Scientist: What surface does this nanobody cover on the thiamine-binding protein from Yimella sp. cx-51?

The target is: MLFAFSVAPSTTDDPDGSVSEAVAEALRVVQSSGLPYELGSMFTTIEGEWDECMEVIKQATEAVGRYSPRVGLVVKADIRPGHTGQITAKVARVQERLAQSE

The starting binder is: QVQLQESGGGLVQAGGSLRLSCTVSGRTYDDNPMGWFRQAAGKGREFVAAMASLLDRTYHTDSVKGRFTISKDSAKNTMYLQMNSLKPEDTAVYYCAHMGLGPSVLDPEFYANWGQGTQVTVSS

Modelled complex:
């Protein structure tokens, strides 16, 4: 299963420093999970089973909550039970096609 | 700096067992994943197993599933690899490693710190 999420503090009291620190703490949660992930410009995508992905998203949200009393969360999921390696396989196929055109 | 030291390697007959240990020390100890890799003579480093602490999640390569078990003792800052039902093809230098930043526990490129390795030899 793939879960794309975006988490950010909603308060504007500290417009520069605490947003960067809040995002960094959320990414540390994702890194410590060991789940495959991809950092996008708007969303972080993680791959795993339902309960493990939702727990990572919960803890990432809580990490941002240490920097703000109000937190925005958006989640999009591609629910495909038993499918794995989708992040890695997608990148590998593009790289193979690019290598073949050289 | 994070420092890693393996121990527990040796010579064992096929079907036997060994337990490898990896002691972790250093000023900055984070919750990033840790892994075991192995390198047979004339080959590259191969993923064996990894552990991520956030969800107590473990990963094993298919050839060792059901035979090898990764675990840790947080009080001792030590990671273990219990190796059962050893085969001659398990013969290699085994390395423990501490992950840096990166999206996959399987890829040695994302591991920032490595131990010196311990030899495991399985005779037929």
């Amino acid at each position: 299963m793939l879960f794309a999420f975006s988490v950010a503090p909603s308060t504007t009291d500290d417009p520069d420093g605490s947003v960067s620190e809040a995002v960094a703490e959320a990414l540390r949660v994702v890194q410590s999970s060991g789940l495959p992930y991809e950092l996008g410009s708007m969303f972080t995508t993680i791959e795993g089973e339902w309960d493990e992905c939702m727990e990572v998203i919960k803890q990432a949200t809580e990490a941002v909550g240490r920097y703000s009393p109000r937190v925005g969360l958006v989640v999009k999921a591609d629910i495909r039970p038993g499918h794995t390696g989708q992040i890695t396989a997608k990148v590998a196929r593009v790289q193979e096609r690019l290598a073949q055109s050289e | 700096q994070v420092q890693l030291q393996e121990s527990g390697g040796g010579l064992v007959q096929a079907g036997g067992s060994l337990r490898l240990s990896c002691t972790v020390s250093g000023r900055t100890y984070d919750d990033n994943p840790m892994g075991w890799f192995r390198q047979a003579a004339g080959k590259g480093r191969e993923f064996v197993a990894a552990m991520a602490s956030l969800l107590d999640r473990t990963y094993h390569t298919d050839s060792v599933k059901g035979r090898f078990t990764i675990s840790k003792d947080s009080a001792k800052n030590t990671m273990y690899l219990q190796m059962n039902s050893l085969k001659p093809e398990d013969t290699a230098v085994y390395y423990c490693a501490h992950m840096g930043l990166g999206p996959s526990v399987l890829d040695p490129e994302f591991y920032a710190n490595w131990g010196q390795g311990t030899q495991v030899t399985v005779s037929s």

Colleague: It covers parts of two helices, a short loop and the start of a strand. The binder's CDR2 lies across both helices, while CDR3 meets target Gln31, Gly34 and Tyr37. Numbering runs sequentially along each chain, without an antibody scheme. All structures and binding effects here are computed, not measured.

Scientist: Compare the binder mutant Gly102→Glu with the starting design. Which binds more tightly?

Colleague: The starting design is predicted to, by far. In CDR3, Gly102 hydrogen-bonds through its backbone to target Gln31 and Tyr37, whereas the mutant has no reliable placement. A backbone approaching that closely may leave no room for a side chain.

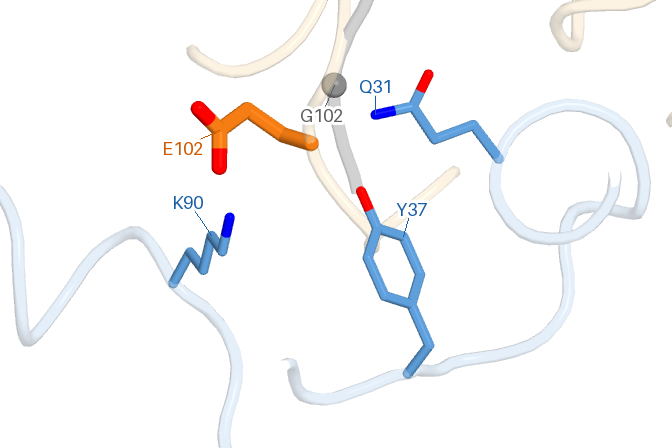
Gly102→Glu near target Gln31, Tyr37 and Lys90, with the old residue gray, the new side chain orange and target residues blue. Each close-up shows one of several predicted models, with close polar atoms joined by dashes; the text follows the consensus of the predictions, so the two can differ.

Scientist: Suppose Tyr59→Ala is introduced. What happens to binding?

Colleague: It is expected to weaken sharply. Tyr59 in CDR2 rests against target Gly34 and hydrogen-bonds to its backbone. Alanine has neither the ring to cover that loop nor the hydroxyl to bond with it, which may be why no clear binding mode emerges.

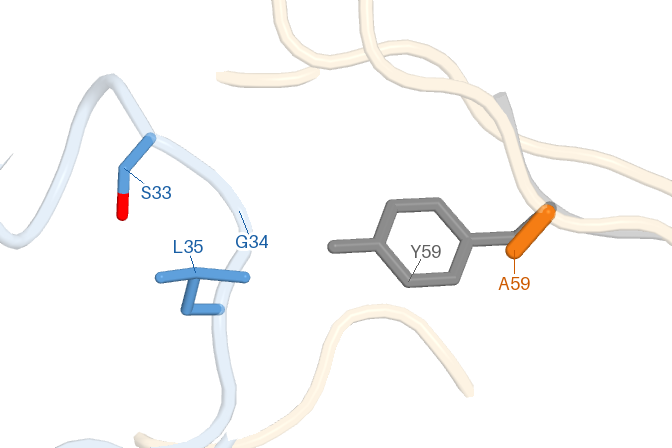
Tyr59→Ala, overlaid on the earlier pose, near target Ser33, Gly34 and Leu35.

Scientist: What is your verdict on Met99→His?

Colleague: Unfavorable; predicted binding goes down. Met99 in CDR3 only grazes target Gln31, so direct contacts hardly explain why the mutant's placement becomes uncertain. Perhaps methionine supports the loop's shape.

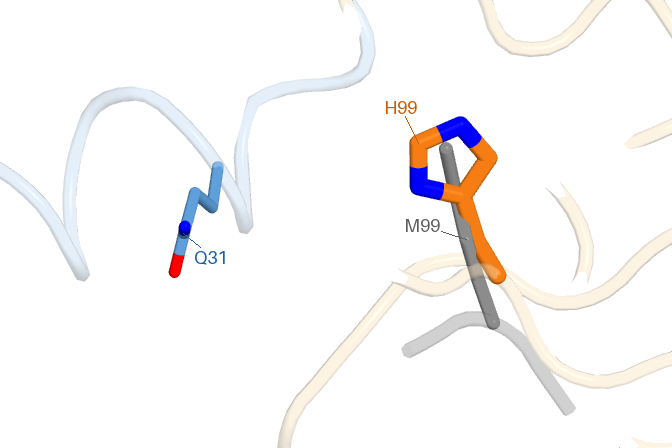
Met99→His beside target Gln31.

Scientist: What affinity change is expected for Leu101→Phe?

Colleague: A predicted increase, so this becomes the working design. Leucine at this CDR3 position lies against the target's polar Gln31, while phenylalanine reaches its Leu27. An aromatic ring meeting a nonpolar helix side chain plausibly buries more hydrophobic surface.

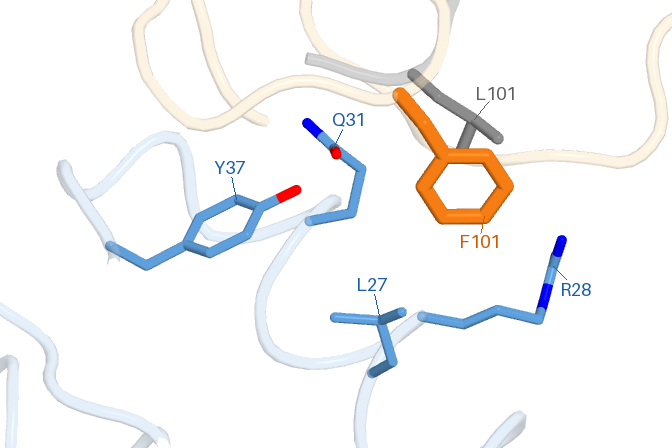
Leu101→Phe among target Leu27, Arg28, Gln31 and Tyr37.

Scientist: Leu55→Asp + Tyr59→Pro + Phe101→Trp + Asp107→Glu: good idea or bad for binding?

Colleague: Bad; predicted binding drops steeply, with no dependable pose. Binder Leu55 sits against target Glu52 and Glu55, which could repel an aspartate, and proline cannot supply tyrosine's hydrogen bond to target Gly34. Binder Phe101 touches target Leu27, while Asp107 has no steady partner. The blame cannot be divided among the four.

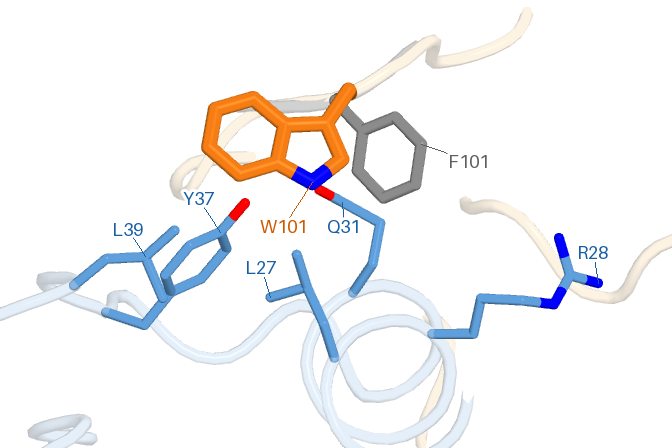
Phe101→Trp, overlaid on the earlier pose, near target Leu27, Arg28, Gln31 and Tyr37.

Scientist: Would Leu54→Ser + Arg57→Lys + Gly100→Ile + Ser104→Arg compromise the binder's hold?

Colleague: Yes, severely, in the prediction, and its position becomes unclear. Binder Leu54 nestles among target Val29, Ser32, Ser33 and Gln59, and Arg57 forms a salt bridge with target Glu52. Binder Gly100 and Ser104 make little or no contact. Serine may underfill leucine's niche, but no mutation is isolated here.

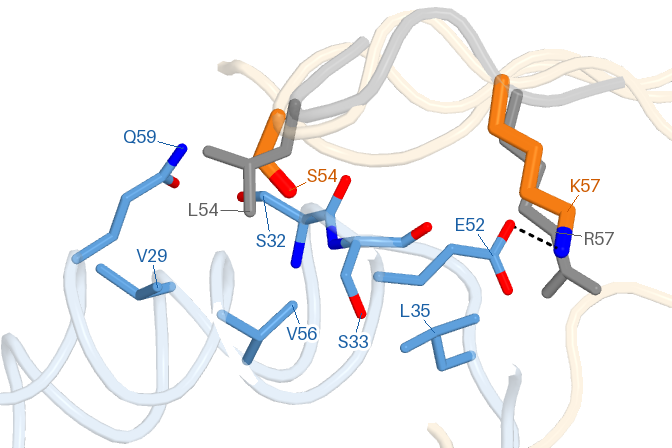
Leu54→Ser and Arg57→Lys near target Val29, Ser32, Leu35, Glu52 and Gln59.

Scientist: Which binds more tightly, Leu54→Gln or the working design?

Colleague: The working design, by a wide predicted margin. Its Leu54 in CDR2 fits between the two helices and shares a backbone hydrogen bond with target Ser32, but the mutant finds no convincing fit. Glutamine is similar in size but polar, suggesting that this niche prefers a hydrophobic occupant.

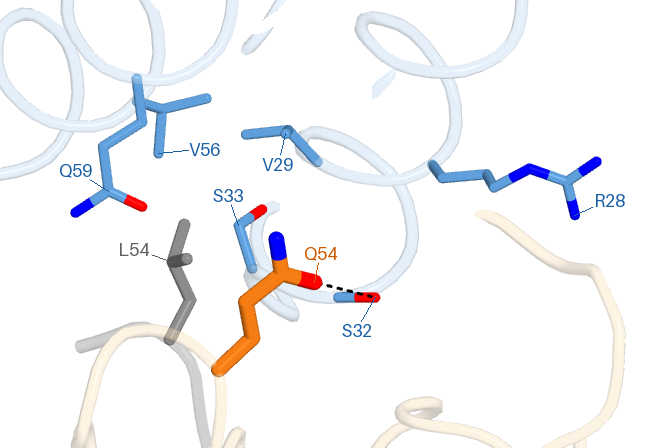
Leu54→Gln among target Val29, Ser32, Ser33, Val56 and Gln59.

Scientist: Suppose the binder gains Asn32→Phe. What happens?

Colleague: Binding is predicted to improve, and the mutation joins Phe101 in the working design. Asn32 in CDR1 merely brushes target Gln31 and Ser32; phenylalanine lies against target Arg28 and Gln31, whose methylene groups can support a ring. Binder Leu55 also gains contact with target Ser33 and Val56, and Phe101 with target Arg28, suggesting a snugger fit overall.

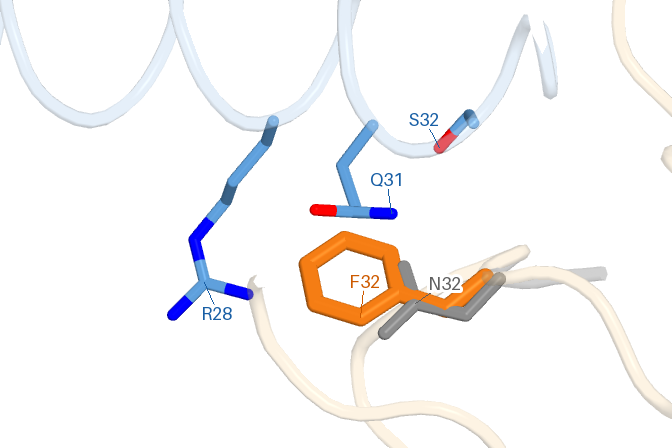
Asn32→Phe beside target Arg28, Gln31 and Ser32.

Scientist: How would you judge Phe32→Lys?

Colleague: Very unfavorable; computed binding falls a long way. The ring that covers target Arg28 and Gln31 is gone, and no trustworthy pose remains. Lysine also brings a positive charge toward that arginine, probably adding repulsion to the lost packing.

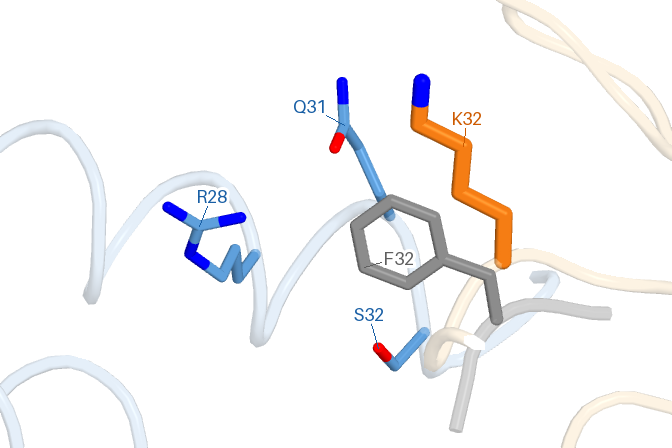
Phe32→Lys beside target Arg28, Gln31 and Ser32.

Scientist: What change in affinity do you expect from Leu54→Phe?

Colleague: None to speak of is predicted, so leucine stays. The ring keeps contact with target Ser32, Ser33 and Gln59 and adds Val29, Glu55 and Val56, but the backbone bond to Ser32 disappears. Elsewhere, binder Phe32 reaches target Ser32, and Gly100 hydrogen-bonds to target Gln31. The niche apparently accepts a larger hydrophobic residue without rewarding it.

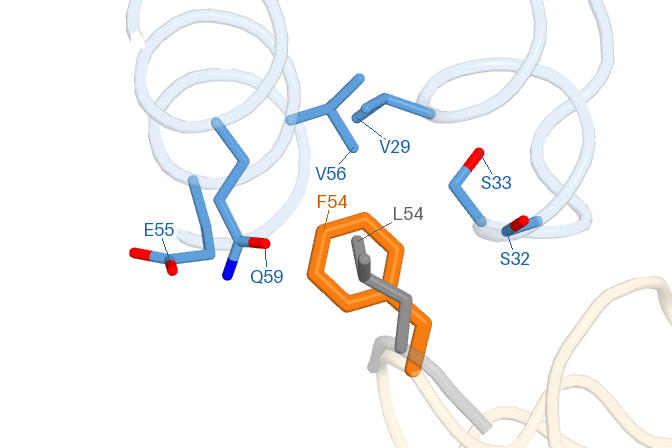
Leu54→Phe among target Val29, Ser32, Ser33, Glu55, Val56 and Gln59.

Scientist: Is Pro103→Leu a good idea or a bad one?

Colleague: A bad one; modelled binding drops sharply. Pro103 in CDR3 presses against target Tyr37, and their backbones share a hydrogen bond. With leucine the docking is uncertain. Both are nonpolar, so proline's compact shape and rigid backbone may be what matters.

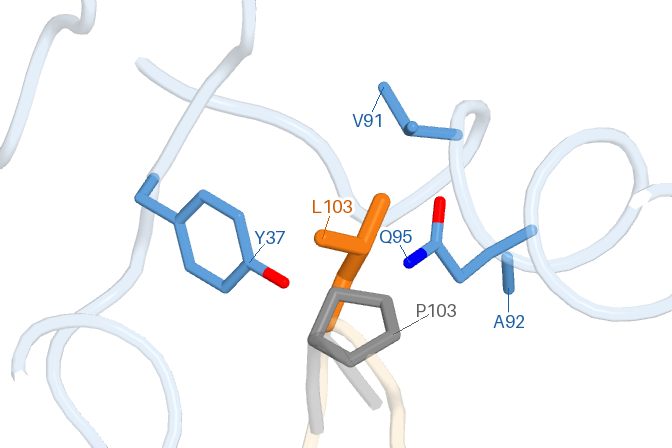
Pro103→Leu near target Tyr37, Val91, Ala92 and Gln95.

Scientist: Is Gly102→Leu likely to loosen the hold?

Colleague: Yes, greatly, by prediction. Glycine's backbone bonds to target Gln31 and Tyr37 give way to an unresolved arrangement. Since a nonpolar replacement fails as the charged glutamate does, the likely need is glycine's smallness or its unusual backbone freedom.

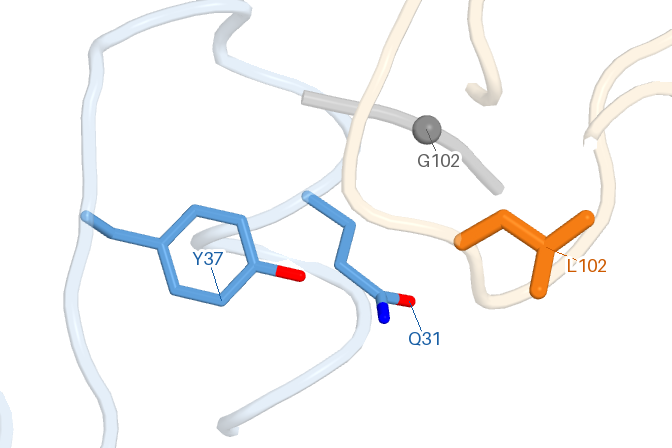
Gly102→Leu beside target Gln31 and Tyr37.

Scientist: Compare Pro33→Leu + Leu55→Phe + Gly100→Arg + Pro103→Asp with the working design. Which holds more tightly?

Colleague: The working design is predicted to be far tighter, and the mutant cannot be placed with confidence. Binder Pro33 and Gly100 only skim the target, but Leu55 fits against target Ser33, Leu35, Glu52, Glu55 and Val56, where a ring could be crowded. Losing the proline on target Tyr37 is another suspect, though the effects cannot be separated.

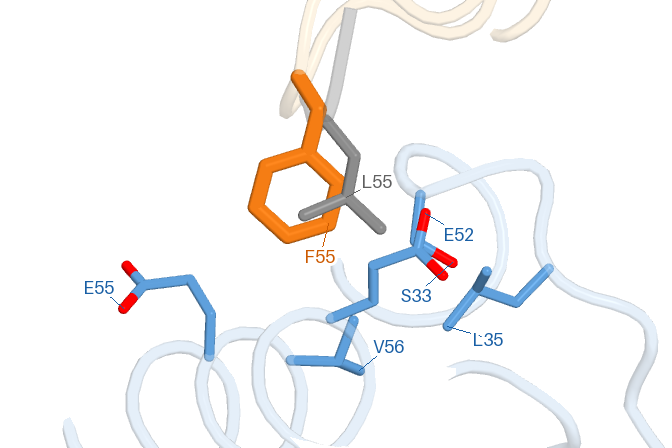
Leu55→Phe among target Ser33, Leu35, Glu52, Glu55 and Val56.

Scientist: If Arg57→Gln is introduced, what becomes of binding?

Colleague: It is expected to weaken greatly. Arg57 in CDR2 lies along target Leu35 and pairs with the negative Glu52. Glutamine is shorter and neutral, so it cannot form that salt bridge, which may explain the lack of a settled pose.

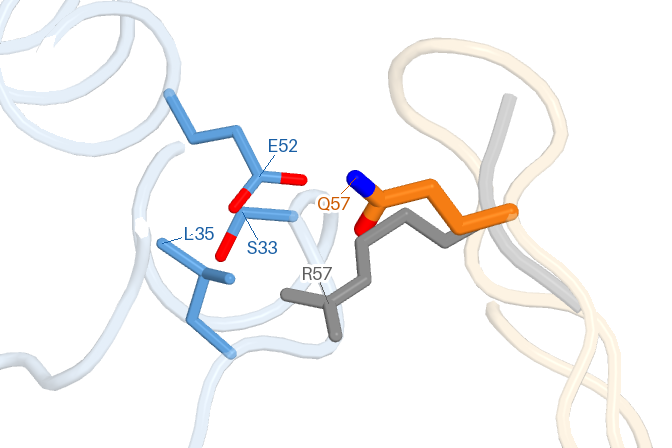
Arg57→Gln, overlaid on the earlier pose, near target Ser33, Leu35 and Glu52.

Scientist: What verdict does Gly100→Arg get?

Colleague: Unfavorable; predicted binding declines. Either residue at this CDR3 position makes only glancing contact with target Gln31, so the contacts do not explain the loss.

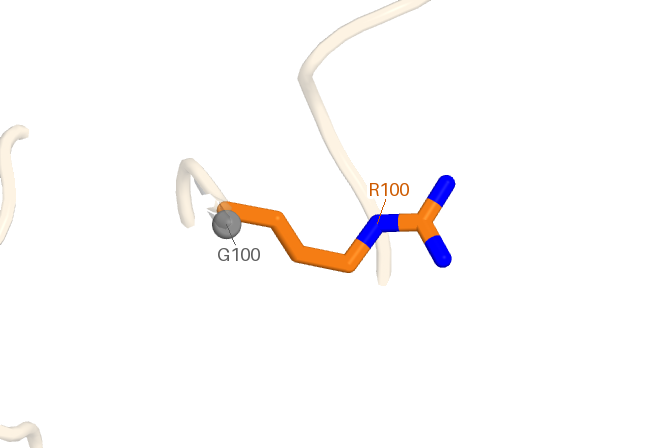
Gly100→Arg, with no target residue close enough to be drawn.

Scientist: How is affinity expected to change with Asp31→Leu?

Colleague: A large decrease is predicted. Both residues at this CDR1 position scarcely reach target Ser32, and binder Leu54 even gains contact with target Val29. Again, the interface offers no clear reason.

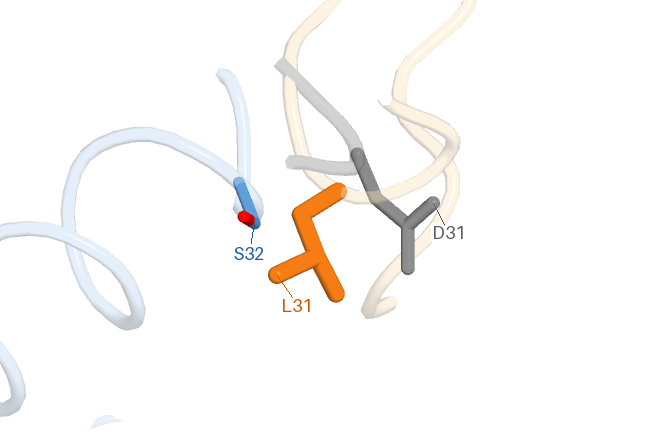
Asp31→Leu beside target Ser32.

Scientist: Arg57→Tyr: good or bad for binding?

Colleague: Bad; computed binding falls steeply, leaving no credible placement. Tyrosine could in principle cover target Leu35 as arginine does, but it offers no positive charge to target Glu52. Together with the glutamine result, this suggests that charge matters here.

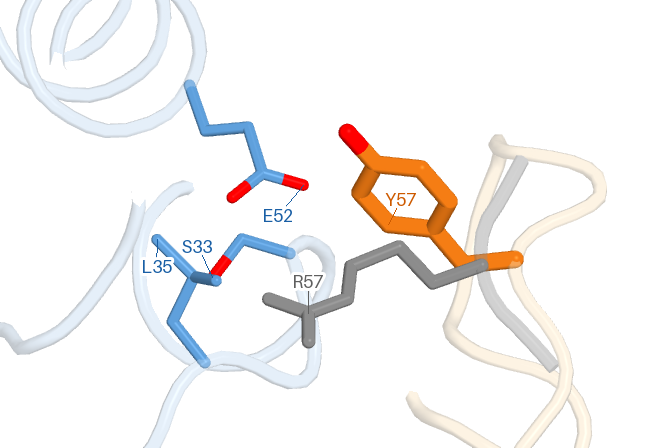
Arg57→Tyr, overlaid on the earlier pose, near target Ser33, Leu35 and Glu52.

Scientist: Would Asp31→His + Phe32→Tyr + Pro33→Gln + Pro103→Tyr compromise the hold?

Colleague: Yes, the predicted hold is far weaker and the pose doubtful. Binder Asp31 and Pro33 touch the target only lightly, whereas Phe32 covers target Arg28 and Gln31, and Pro103 meets target Tyr37. Replacing both prolines could reshape CDR1 and CDR3 together, but no single cause is established.

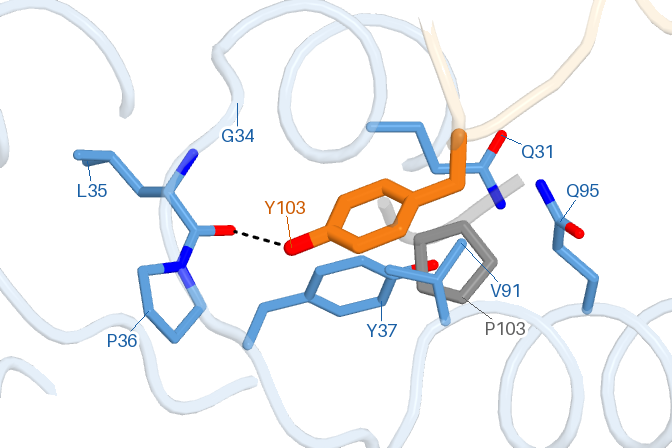
Pro103→Tyr near target Gln31, Gly34, Leu35, Pro36 and Tyr37.

Scientist: Compare Tyr29→Glu + Arg57→Lys + Phe101→Trp + Ala112→Pro with the working design. Which binds more tightly?

Colleague: The mutant is predicted to, so all four mutations are kept. Lysine preserves the contact with target Leu35 and the salt bridge to Glu52. Tryptophan, like phenylalanine, covers target Leu27, Arg28 and Gln31, but with a broader ring. Binder positions 29 and 112 have no steady contact before or after, while binder Asp31 gains a backbone hydrogen bond to target Ser32. No one mutation earns the credit. Lys57 and Trp101 also occur in earlier losing combinations, so a poor combination need not condemn each member.

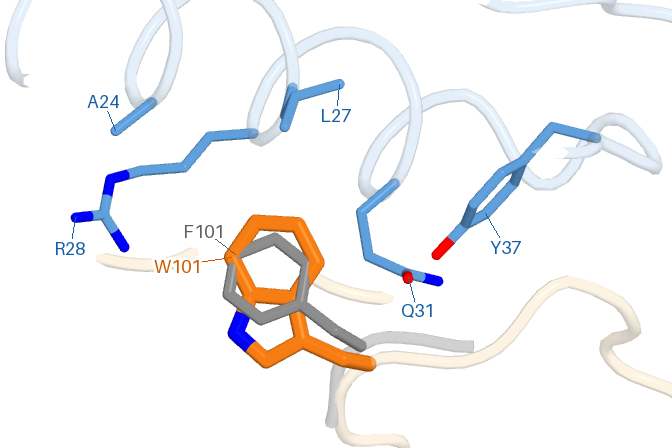
Phe101→Trp among target Ala24, Leu27, Arg28, Gln31 and Tyr37.

Scientist: Which design comes out best overall?

Colleague: That one, which differs from the start by Tyr29→Glu + Asn32→Phe + Arg57→Lys + Leu101→Trp + Ala112→Pro. It is predicted to bind far better than the starting design, with moderate confidence in its modelled interface.

Its sequence is: QVQLQESGGGLVQAGGSLRLSCTVSGRTEDDFPMGWFRQAAGKGREFVAAMASLLDKTYHTDSVKGRFTISKDSAKNTMYLQMNSLKPEDTAVYYCAHMGWGPSVLDPEFYPNWGQGTQVTVSS

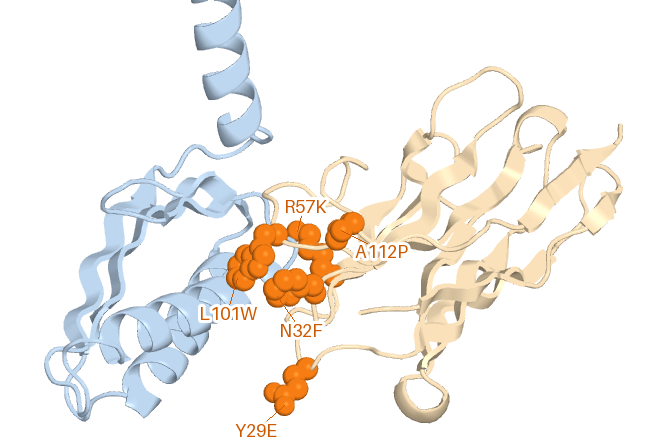
The whole final complex, with the target pale blue, the binder pale orange and side chains that differ from the start as orange spheres.

Scientist: So what does this target want from a binder?

Colleague: The predictions favor aromatic rings at binder positions 32 and 101, covering the target helix at Leu27, Arg28 and Gln31. Between the helices they favor a hydrophobic residue at binder position 54, either leucine or phenylalanine. Neighboring Leu55 packs broadly, though it is never changed alone. Binder position 57 appears to need a long, positive side chain, arginine or lysine, to pair with target Glu52.

Along the loop and strand, they favor keeping binder Tyr59 for its bond to target Gly34, and binder Gly102 and Pro103 for their backbone bonds at target Gln31 and Tyr37. They disfavor a side chain at binder position 102, a polar residue at 54, a neutral one at 57 and lysine at 32. Even light contact does not make a position free to change: the single replacements of binder Asp31, Met99 and Gly100 all lower predicted binding.